# Reading an antibody interface, one substitution at a time

The surface covered by this antibody is largely greasy. It is built from methionine and alanine side chains on the target's helices, the edge of a strand, and a loop that adds a proline and an acidic aspartate. The target is an ABM domain-containing protein from Rhodobacterales, and the binder is an antibody Fv with a heavy and a light chain. Every structure and every outcome here is computed, not measured: each verdict on binding is a prediction resting on a modelled interface. Residues are numbered sequentially along each chain.

Target sequence: MSKHVAEIVTFKLADGVSPADFTALMQRTEGFVRAQDGFVTRQLSQSEDGSWTDYVVWKDMATAQKVAQEFMQQDFTPEVMAAIAPDSASMRHEEVLWQMAP

Starting design, heavy chain then light chain: VH: EVQLQQSGAELVKPGASVKISCKASGYTFTNYVANWVKQSRGKSLEWIGYIDLIFGLTNYNQRFKGKATLTVDKSSSTAYIQLNSLTSEDSAVYYCARGDFVRGILLAYWGQGTSVTVSS VL: DIVMTQTTSSLSASLGDRVTISCRASQDIRNGLNWYQQKPDGTVKLLLYYSNKLYSGVPSRFSGSGSGTDYSLTISNLEPEDIATYYCQQSYSPPTTFGGGTKLEIK

In silico complex, binder last:
């Protein structure tokens, strides 16, 4: 069984974007993400210093790659892009070595 | 400070190919998307396409499919454009520009431009 | 493709003036509009994004406004370094496209 891949995106919000508004905006992406065959789990969180993390687990790297390409074509994408501060985002991929769920 | 350094001017004959490099410095990471933009004399800017540095995925303006090939070397943070089957219509200044992966076409950082002149 | 139109191709103004540069999209672009400055030597800088958001390090005399299809860039208190050509770009729908540019000259 191939290992799942964690896709970890960290960023800051653009000026004037409230946490509540951003959370509602990102919830508009749910249908798109849920429809992906390789989707496993997703969490959106904020740290005390105002940094945000979008943590997604995919079944494989090929799924992460496909989703990145398709994300650019969605109706919510311009607004998501505008809500994130320029030059604040970074992304990494990590092999999931252990996972626990209810 | 982010800097994008492009390779030097090219004078080439019709039918030839040219490959332009764009090396980033001042970054601590290469999560960005490299864009290429053409500017012909007396004309506006035309977006050619981008390549992401995470997956190597490309997105081309339909107008440049078959003309341009975008590649990247992640270890050196260098993006490349190869222009094939050159004609006088390809004479222009070619810019690389980078945005972050979230806003791939927000061109926050630009190279100095590379002049390509196609003449017999 | 979305056509971006800058009807004024060239503009002359005096130092200290307030100038406004217009840009119109062929369809609603939902504030997916950015502004760039190209100096005479060819160097290009991002000024504003998402219609009216100022990019880091850009002087506050630059501002943007508009919505829907009609957008503008305003430069207050014009300075010598503002001699440049200004381009709008829509980033709403692929492929991203640019306006024809407005060249700003100082009298």
């Amino acid at each position: 069984m191939s290992k799942h891949v964690a896709e970890i995106v960290t960023f800051k919000l653009a000026d004037g974007v409230s946490p509540a508004d951003f959370t509602a905006l990102m919830q508009r992406t749910e249908g798109f993400v849920r429809a992906q065959d390789g989707f496993v789990t997703r969490q959106l969180s904020q740290s005390e210093d105002g940094s945000w993390t979008d943590y997604v687990v995919w079944k494989d790297m090929a799924t992460a790659q496909k989703v990145a390409q398709e994300f650019m074509q969605q109706d919510f994408t311009p607004e998501v892009m505008a809500a994130i501060a320029p030059d604040s985002a970074s992304m990494r991929h990590e092999e999931v070595l252990w996972q626990m769920a209810p | 400070e982010v800097q994008l350094q492009q390779s030097g001017a090219e004078l080439v004959k019709p039918g030839a190919s040219v490959k332009i490099s764009c090396k980033a410095s001042g970054y601590t990471f290469t999560n960005y998307v490299a864009n290429w933009v053409k500017q012909s004399r007396g004309k506006s800017l035309e977006w050619i396409g981008y390549i992401d540095l995470i997956f190597g995925l490309t997105n081309y303006n339909q107008r440049f499919k078959g003309k341009a090939t975008l590649t990247v070397d992640k270890s050196s943070s260098t993006a490349y454009i190869q222009l094939n089957s050159l004609t006088s219509e390809d004479s222009a200044v070619y810019y690389c520009a980078r945005g972050d992966f979230v806003r791939g076409i927000l061109l926050a950082y630009w190279g100095q431009g590379t002049s390509v002149t196609v003449s017999s | 493709d979305i056509v971006m139109t800058q009807t004024t191709s060239s503009l002359s103004a005096s130092l200290g003036d307030r100038v406004t540069i217009s840009c119109r999209a062929s369809q609603d672009i939902r504030n997916g509009l950015n502004w760039y400055q190209q100096k005479p030597d060819g160097t290009v800088k991002l000024l504003l994004y998402y219609s009216n958001k100022l990019y880091s390090g850009v002087p506050s005399r630059f501002s943007g406004s508009g919505s829907g299809t009609d957008y503008s860039l305003t430069i207050s208190n014009l300075e010598p370094e503002d001699i440049a050509t200004y381009y709008c770009q829509q980033s709403y729908s692929p492929p991203t496209t640019f306006g024809g540019g407005t060249k700003l000259e100082i009298k």

In the starting model, heavy-chain Phe55 sits among target Met61, Ala64, Gln65, Ala68 and His93. Heavy-chain Phe101 covers the strand around Ser90 and Met91, and heavy-chain Arg103 reaches the loop near Ile84. Light-chain Tyr49 and Tyr55 rest against target Pro86. Each design below is compared with the running best, which at first is the starting design.

## 1. Heavy-chain Phe55Tyr + Tyr109Phe

This design left predicted binding essentially unchanged, so the starting design stayed the running best. Phe55, in CDR-H2, lay against target Met61, Ala64, Gln65, Ala68 and His93; Tyr55 kept those contacts and added a hydrogen bond to Glu7. In CDR-H3, Tyr109 had both touched and hydrogen-bonded target Asp87, and Phe109 kept only the touch. One polar contact gained and one lost may roughly cancel, though the pair cannot show this.

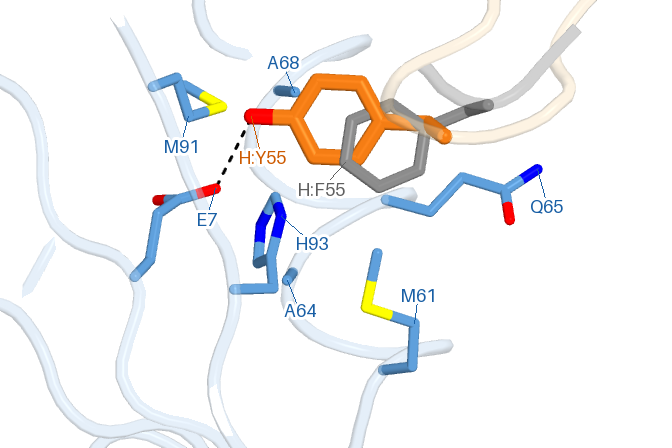
Heavy-chain Phe55Tyr, with the old side chain in gray, the new one in orange, and target residues including Glu7, Met61, Gln65 and His93 in blue. The close-ups each come from a single predicted structure, whose polar contacts are dashed; the text follows the consensus of the predictions, so the two can differ.

## 2. Heavy-chain Phe101Asn

Predicted affinity fell sharply, and the running best did not change. Phe101, in CDR-H3, had packed against target Val9, Ala89, Ser90 and Met91. The model found no reliable placement for Asn101. A likely reason is that a small polar side chain cannot replace a large aromatic one on a mostly nonpolar patch.

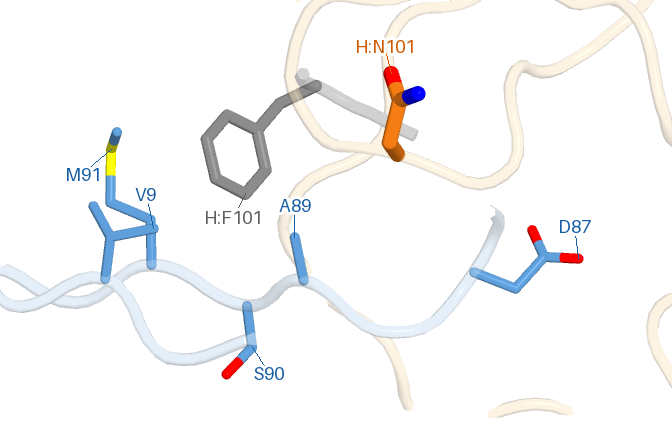
Heavy-chain Phe101Asn laid onto the earlier design's pose, with target Val9, Asp87, Ala89, Ser90 and Met91.

## 3. Heavy-chain Leu57Lys

The substitution ranked lower than the running best and was not carried forward. Leu57, in CDR-H2, had rested against target Gln65 and Gln69. Lys57 could not be placed with confidence. Leucine offers a nonpolar surface, whereas lysine brings a positive charge with no acidic partner among those two glutamines, which may explain the loss.

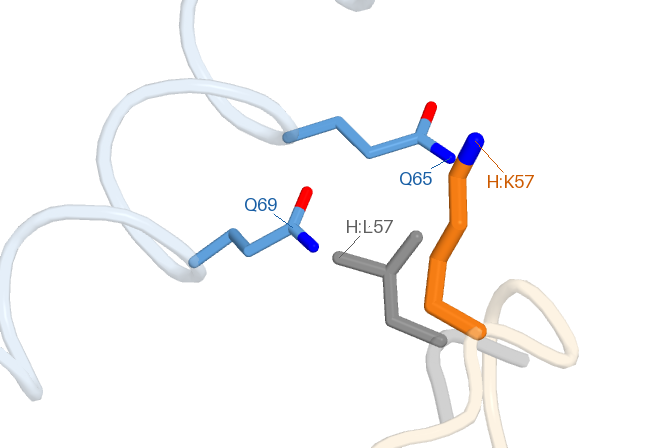
Heavy-chain Leu57Lys laid onto the earlier design's pose, with target Gln65 and Gln69.

## 4. Heavy-chain Phe55Tyr

Tested alone, this substitution was predicted to be tolerated, with no real gain, and the starting design remained the running best. Tyr55 kept every packing contact of Phe55, with target Met61, Ala64, Gln65, Ala68 and His93. This time its hydrogen bond went to His93 rather than Glu7. The ring probably matters more here than the added hydroxyl, whose modelled partner was not consistent.

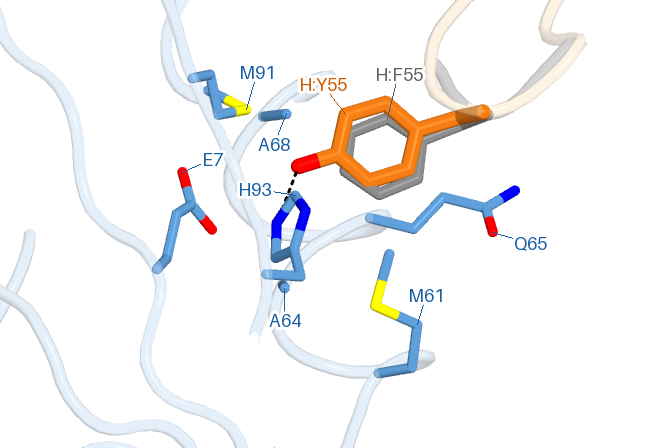
Heavy-chain Phe55Tyr, with target Glu7, Met61, Ala64, Gln65, Ala68, Met91 and His93.

## 5. Light-chain Tyr55Glu

Predicted binding was reduced, so the running best stood. Tyr55, in CDR-L2, had lain against target Pro86 and hydrogen-bonded Asp87. Glu55 had no dependable pose. Glutamate lacks the aromatic ring and puts a negative charge near the target's own negative Asp87, a plausible source of the penalty.

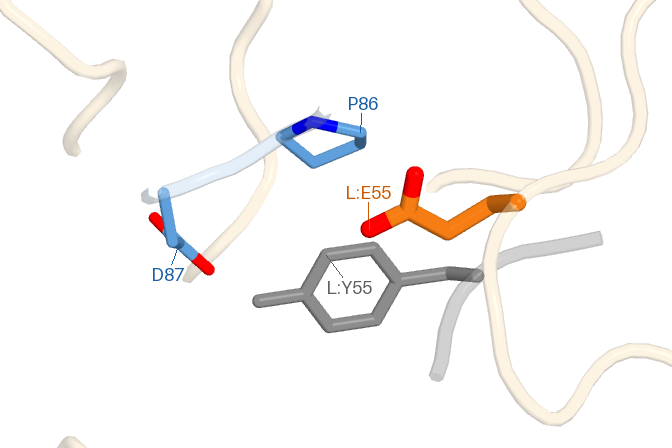
Light-chain Tyr55Glu, with target Pro86 and Asp87.

## 6. Heavy-chain Arg103Tyr + Leu106Pro

Together these CDR-H3 substitutions were predicted to be badly damaging, and neither was kept. Arg103 had hydrogen-bonded the backbone of target Met81, Ala82 and Ile84 while packing on Met81; Leu106 had packed on Pro86. Neither replacement was placed reliably. Both sets of contacts were put at risk at once, so the design cannot say which change did more harm.

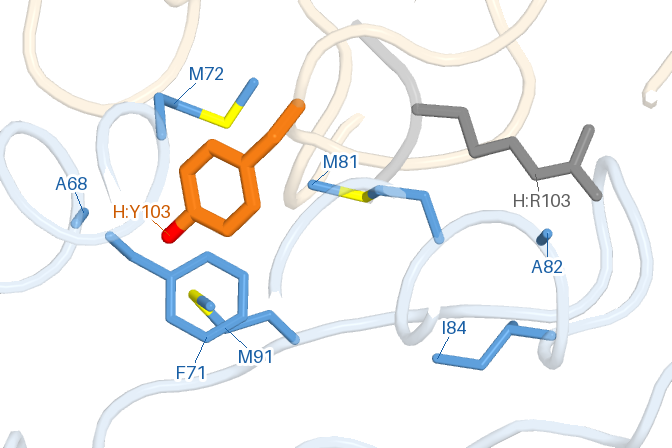
Heavy-chain Arg103Tyr laid onto the earlier design's pose, with target residues including Phe71, Met72, Met81, Ala82 and Ile84.

## 7. Heavy-chain Tyr109Ile

This design ranked level with the running best, which was retained. Tyr109 had touched and hydrogen-bonded target Asp87, but Ile109 made no lasting contact with the target. Heavy-chain Phe55 also lost its contact with Ala68. Since predicted binding held up anyway, the tyrosine's bond to Asp87 probably contributed little.

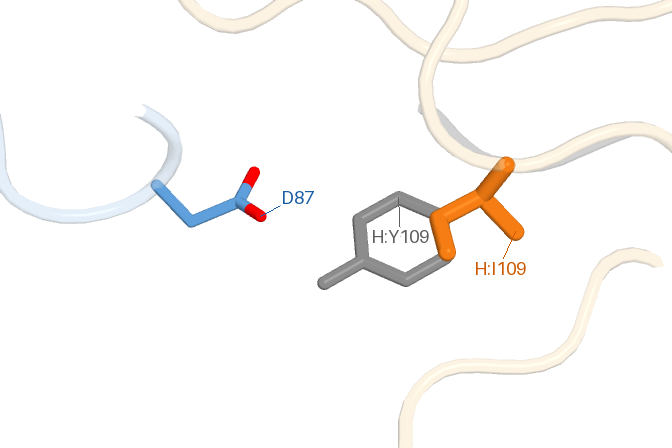
Heavy-chain Tyr109Ile, with target Asp87.

## 8. Heavy-chain Phe55Glu

Here predicted affinity dropped, and the running best was unchanged. The same Phe55 that had packed among target Met61, Ala64, Gln65, Ala68 and His93 gave way to a glutamate the model could not position well. Tyrosine had been tolerated at this site, which suggests that an aromatic ring suits the pocket and a short, charged side chain does not.

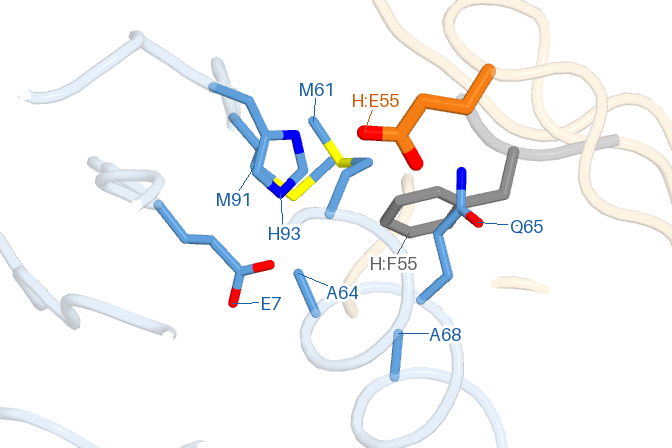
Heavy-chain Phe55Glu, with target Glu7, Met61, Ala64, Gln65, Ala68, Met91 and His93.

## 9. Heavy-chain Tyr32Arg + light-chain Arg30Gly

The combination ranked far lower, and the starting design stayed in front. Tyr32, in CDR-H1, had made only marginal contact with target Asp87, and light-chain Arg30, in CDR-L1, had no stable contact at all. Neither new residue was placed with confidence. With so little contact to lose, the interface does not explain the size of the drop, nor which substitution caused it.

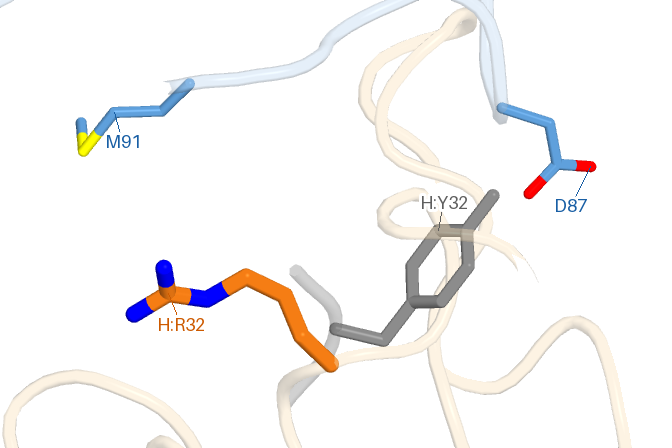
Heavy-chain Tyr32Arg laid onto the earlier design's pose, with target Asp87 and Met91.

## 10. Heavy-chain Asp100Leu

This was predicted to be strongly damaging, and the running best held. Asp100, in CDR-H3, had hydrogen-bonded the backbone of target Asp87, despite sitting near that residue's like charge. Leu100 had no trustworthy pose. Leucine's side chain cannot form hydrogen bonds, so losing that one probably outweighed any relief from the charge repulsion.

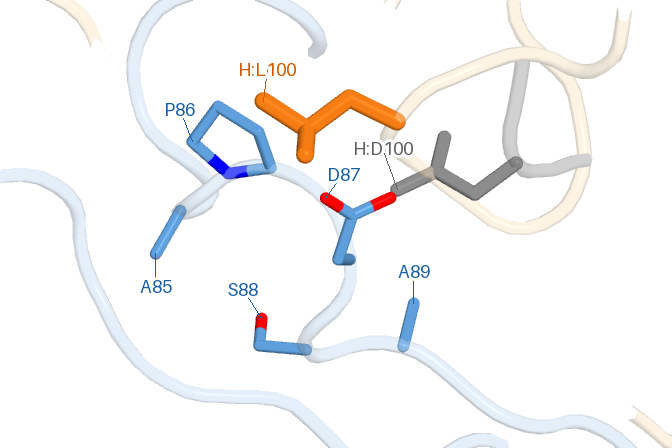
Heavy-chain Asp100Leu laid onto the earlier design's pose, with target Ala85, Pro86, Asp87, Ser88 and Ala89.

## 11. Heavy-chain Asn31Val

Predicted binding was reduced, and the substitution was set aside. Asn31, in CDR-H1, had packed on target Ser90 and hydrogen-bonded the backbone of Met91. Val31 was not modelled with confidence. Valine's side chain is nonpolar and cannot supply that hydrogen bond, which is the likeliest reason for the lower rank.

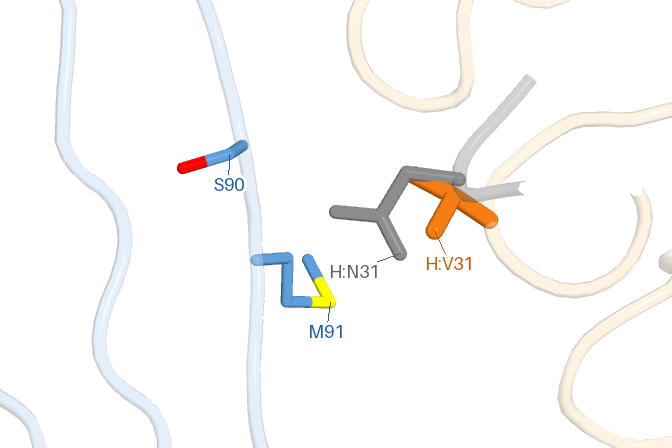
Heavy-chain Asn31Val, with target Ser90 and Met91.

## 12. Heavy-chain Arg103His

Predicted affinity rose by a large margin, and this design became the running best. Arg103 had hydrogen-bonded the backbone of target Met81, Ala82 and Ile84 and packed on Met81. His103 gave up the bond to Ala82, kept those to Met81 and Ile84, and now packed on Met81, Ile84 and Pro86. Light-chain Lys53 also gained a contact with Ala82. A smaller, aromatic side chain that still hydrogen-bonds may suit this nonpolar loop better than a long charged one.

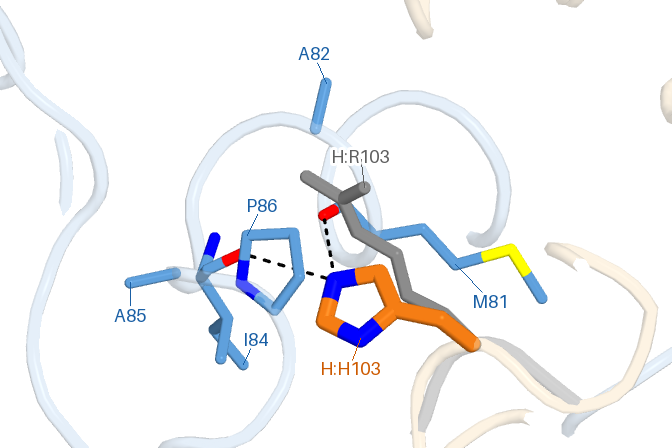
Heavy-chain Arg103His, with target Met81, Ala82, Ile84, Ala85 and Pro86.

## 13. Heavy-chain Asp100Trp + His103Trp

Against the new running best, this pair ranked far lower and was dropped. Asp100 had hydrogen-bonded the backbone of target Asp87; Trp100 instead packed on Met81, Ile84, Pro86 and Ala89. His103 had bonded to the backbone of Met81 and Ile84, while Trp103 packed on Phe71, Met72, Met81 and Ile84. Both tryptophans found plenty of nonpolar surface, yet the side-chain hydrogen bonds at both positions were gone. That loss may be the cause, though the two changes cannot be separated.

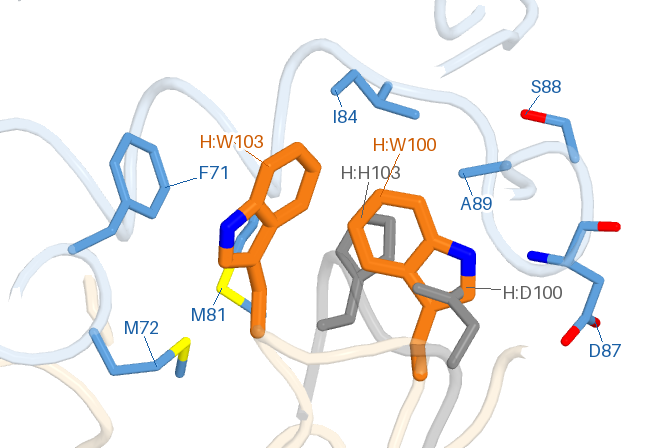
Heavy-chain His103Trp and Asp100Trp, with the old binder laid onto the new pose and target residues including Phe71, Met72, Met81 and Ile84.

## 14. Heavy-chain Tyr32Ser + Tyr109Leu

The model predicted no meaningful change, so the Arg103His design remained the running best. Neither Tyr32 nor Ser32 held a stable contact with the target. Tyr109 lost its packing and hydrogen bond to target Asp87 when it became leucine. As with isoleucine earlier, losing that contact was tolerated, which fits a minor role for this side chain.

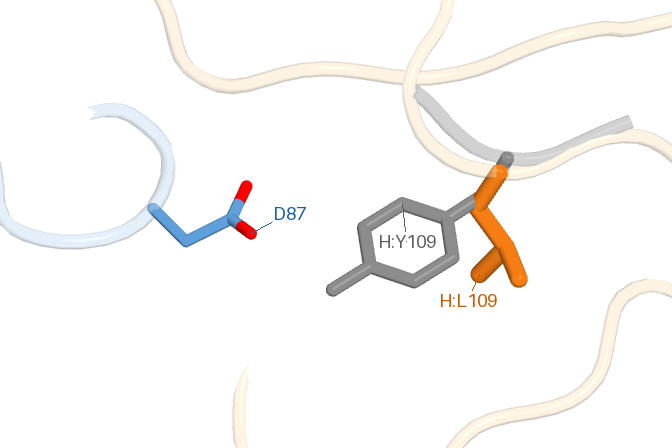
Heavy-chain Tyr109Leu, with target Asp87.

## 15. Heavy-chain Gly104Pro + Ala108Arg

Predicted binding improved plainly, and the pair was carried forward as the running best. Gly104 had no steady contact; Pro104 packed on target Met72 and Met81. Ala108 had only grazed Asp87, whereas Arg108 packed on Pro86 and Asp87 and formed a salt bridge with Asp87. Some contacts went the other way: heavy-chain Val102 let go of Met81 and Ala89, and Tyr109 lost its hydrogen bond to Asp87. Opposite charges at position 108 are an attractive explanation, but the two substitutions were never tested apart.

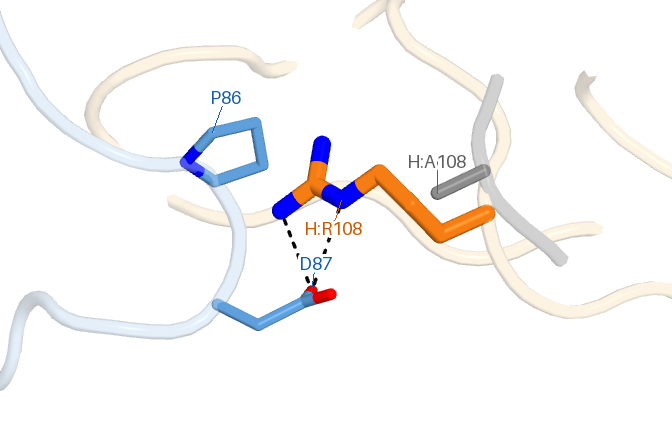
Heavy-chain Ala108Arg, with target Pro86 and Asp87.

## 16. Heavy-chain Val102Ile

This design was predicted to perform about as well as the running best, which was therefore kept. Val102, in CDR-H3, packed on target Ile84, and Ile102 did the same. Both side chains are nonpolar and similar in size, so a neutral result is unsurprising. Light-chain Arg30 also came near the like charge of target Arg28, with no visible cost in rank.

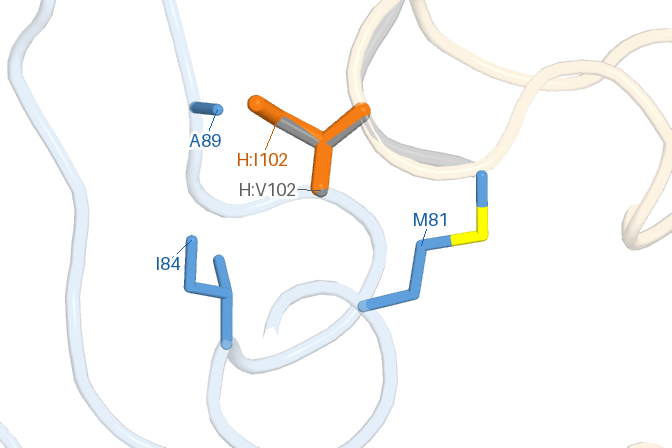
Heavy-chain Val102Ile, with target Met81, Ile84 and Ala89.

## What this target wants from a binder

The best design overall carries three heavy-chain substitutions, Arg103His, Gly104Pro and Ala108Arg, and is predicted to bind far better than the start. Confidence in its modelled interface is moderate, and whether it binds in reality is unknown.

Final design, heavy chain then light chain: VH: EVQLQQSGAELVKPGASVKISCKASGYTFTNYVANWVKQSRGKSLEWIGYIDLIFGLTNYNQRFKGKATLTVDKSSSTAYIQLNSLTSEDSAVYYCARGDFVHPILLRYWGQGTSVTVSS VL: DIVMTQTTSSLSASLGDRVTISCRASQDIRNGLNWYQQKPDGTVKLLLYYSNKLYSGVPSRFSGSGSGTDYSLTISNLEPEDIATYYCQQSYSPPTTFGGGTKLEIK

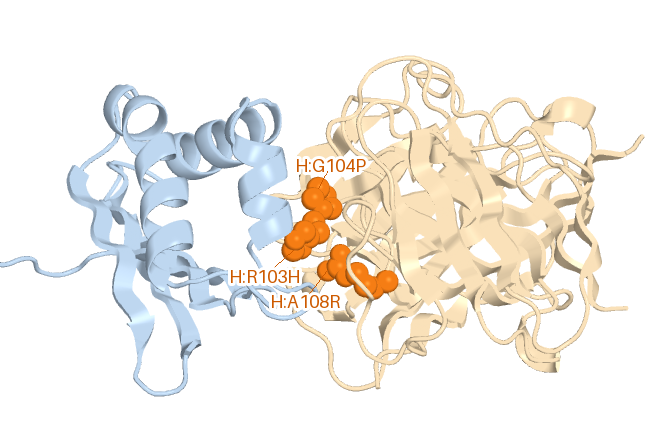
The whole final complex, with the target in pale blue, the binder in pale orange, and the side chains that differ from the start as orange spheres.

The predictions favor aromatic side chains at two heavy-chain positions. Position 55, facing Met61, Ala64, Gln65, Ala68 and His93 of the target, accepted phenylalanine or tyrosine but not glutamate. Position 101, against the strand at Ser90 and Met91, did poorly with asparagine. Nearby, position 57 favored leucine over lysine, and position 102 took valine or isoleucine equally well.

Polar side chains earn their place where they hydrogen-bond the target's backbone. Heavy-chain Asn31 and Asp100 are best left alone: valine was worse at 31, leucine was much worse at 100, and tryptophan at 100 also failed, though alongside a second change. At position 103, histidine was the clear favorite over arginine, while tyrosine and tryptophan appeared only in poor combinations.

Around target Asp87, charge deserves attention. Arginine at heavy-chain 108 looks promising, as does proline at 104 beside Met72 and Met81, but their credit is shared. Light-chain Tyr55 is worth keeping, and a glutamate there is best avoided. Heavy-chain 109 is forgiving, which makes it a reasonable place for changes made for other reasons. The broad lesson is to match nonpolar surface with nonpolar or aromatic side chains, to keep the hydrogen bonds to the backbone, and not to assume that more packing makes up for losing them.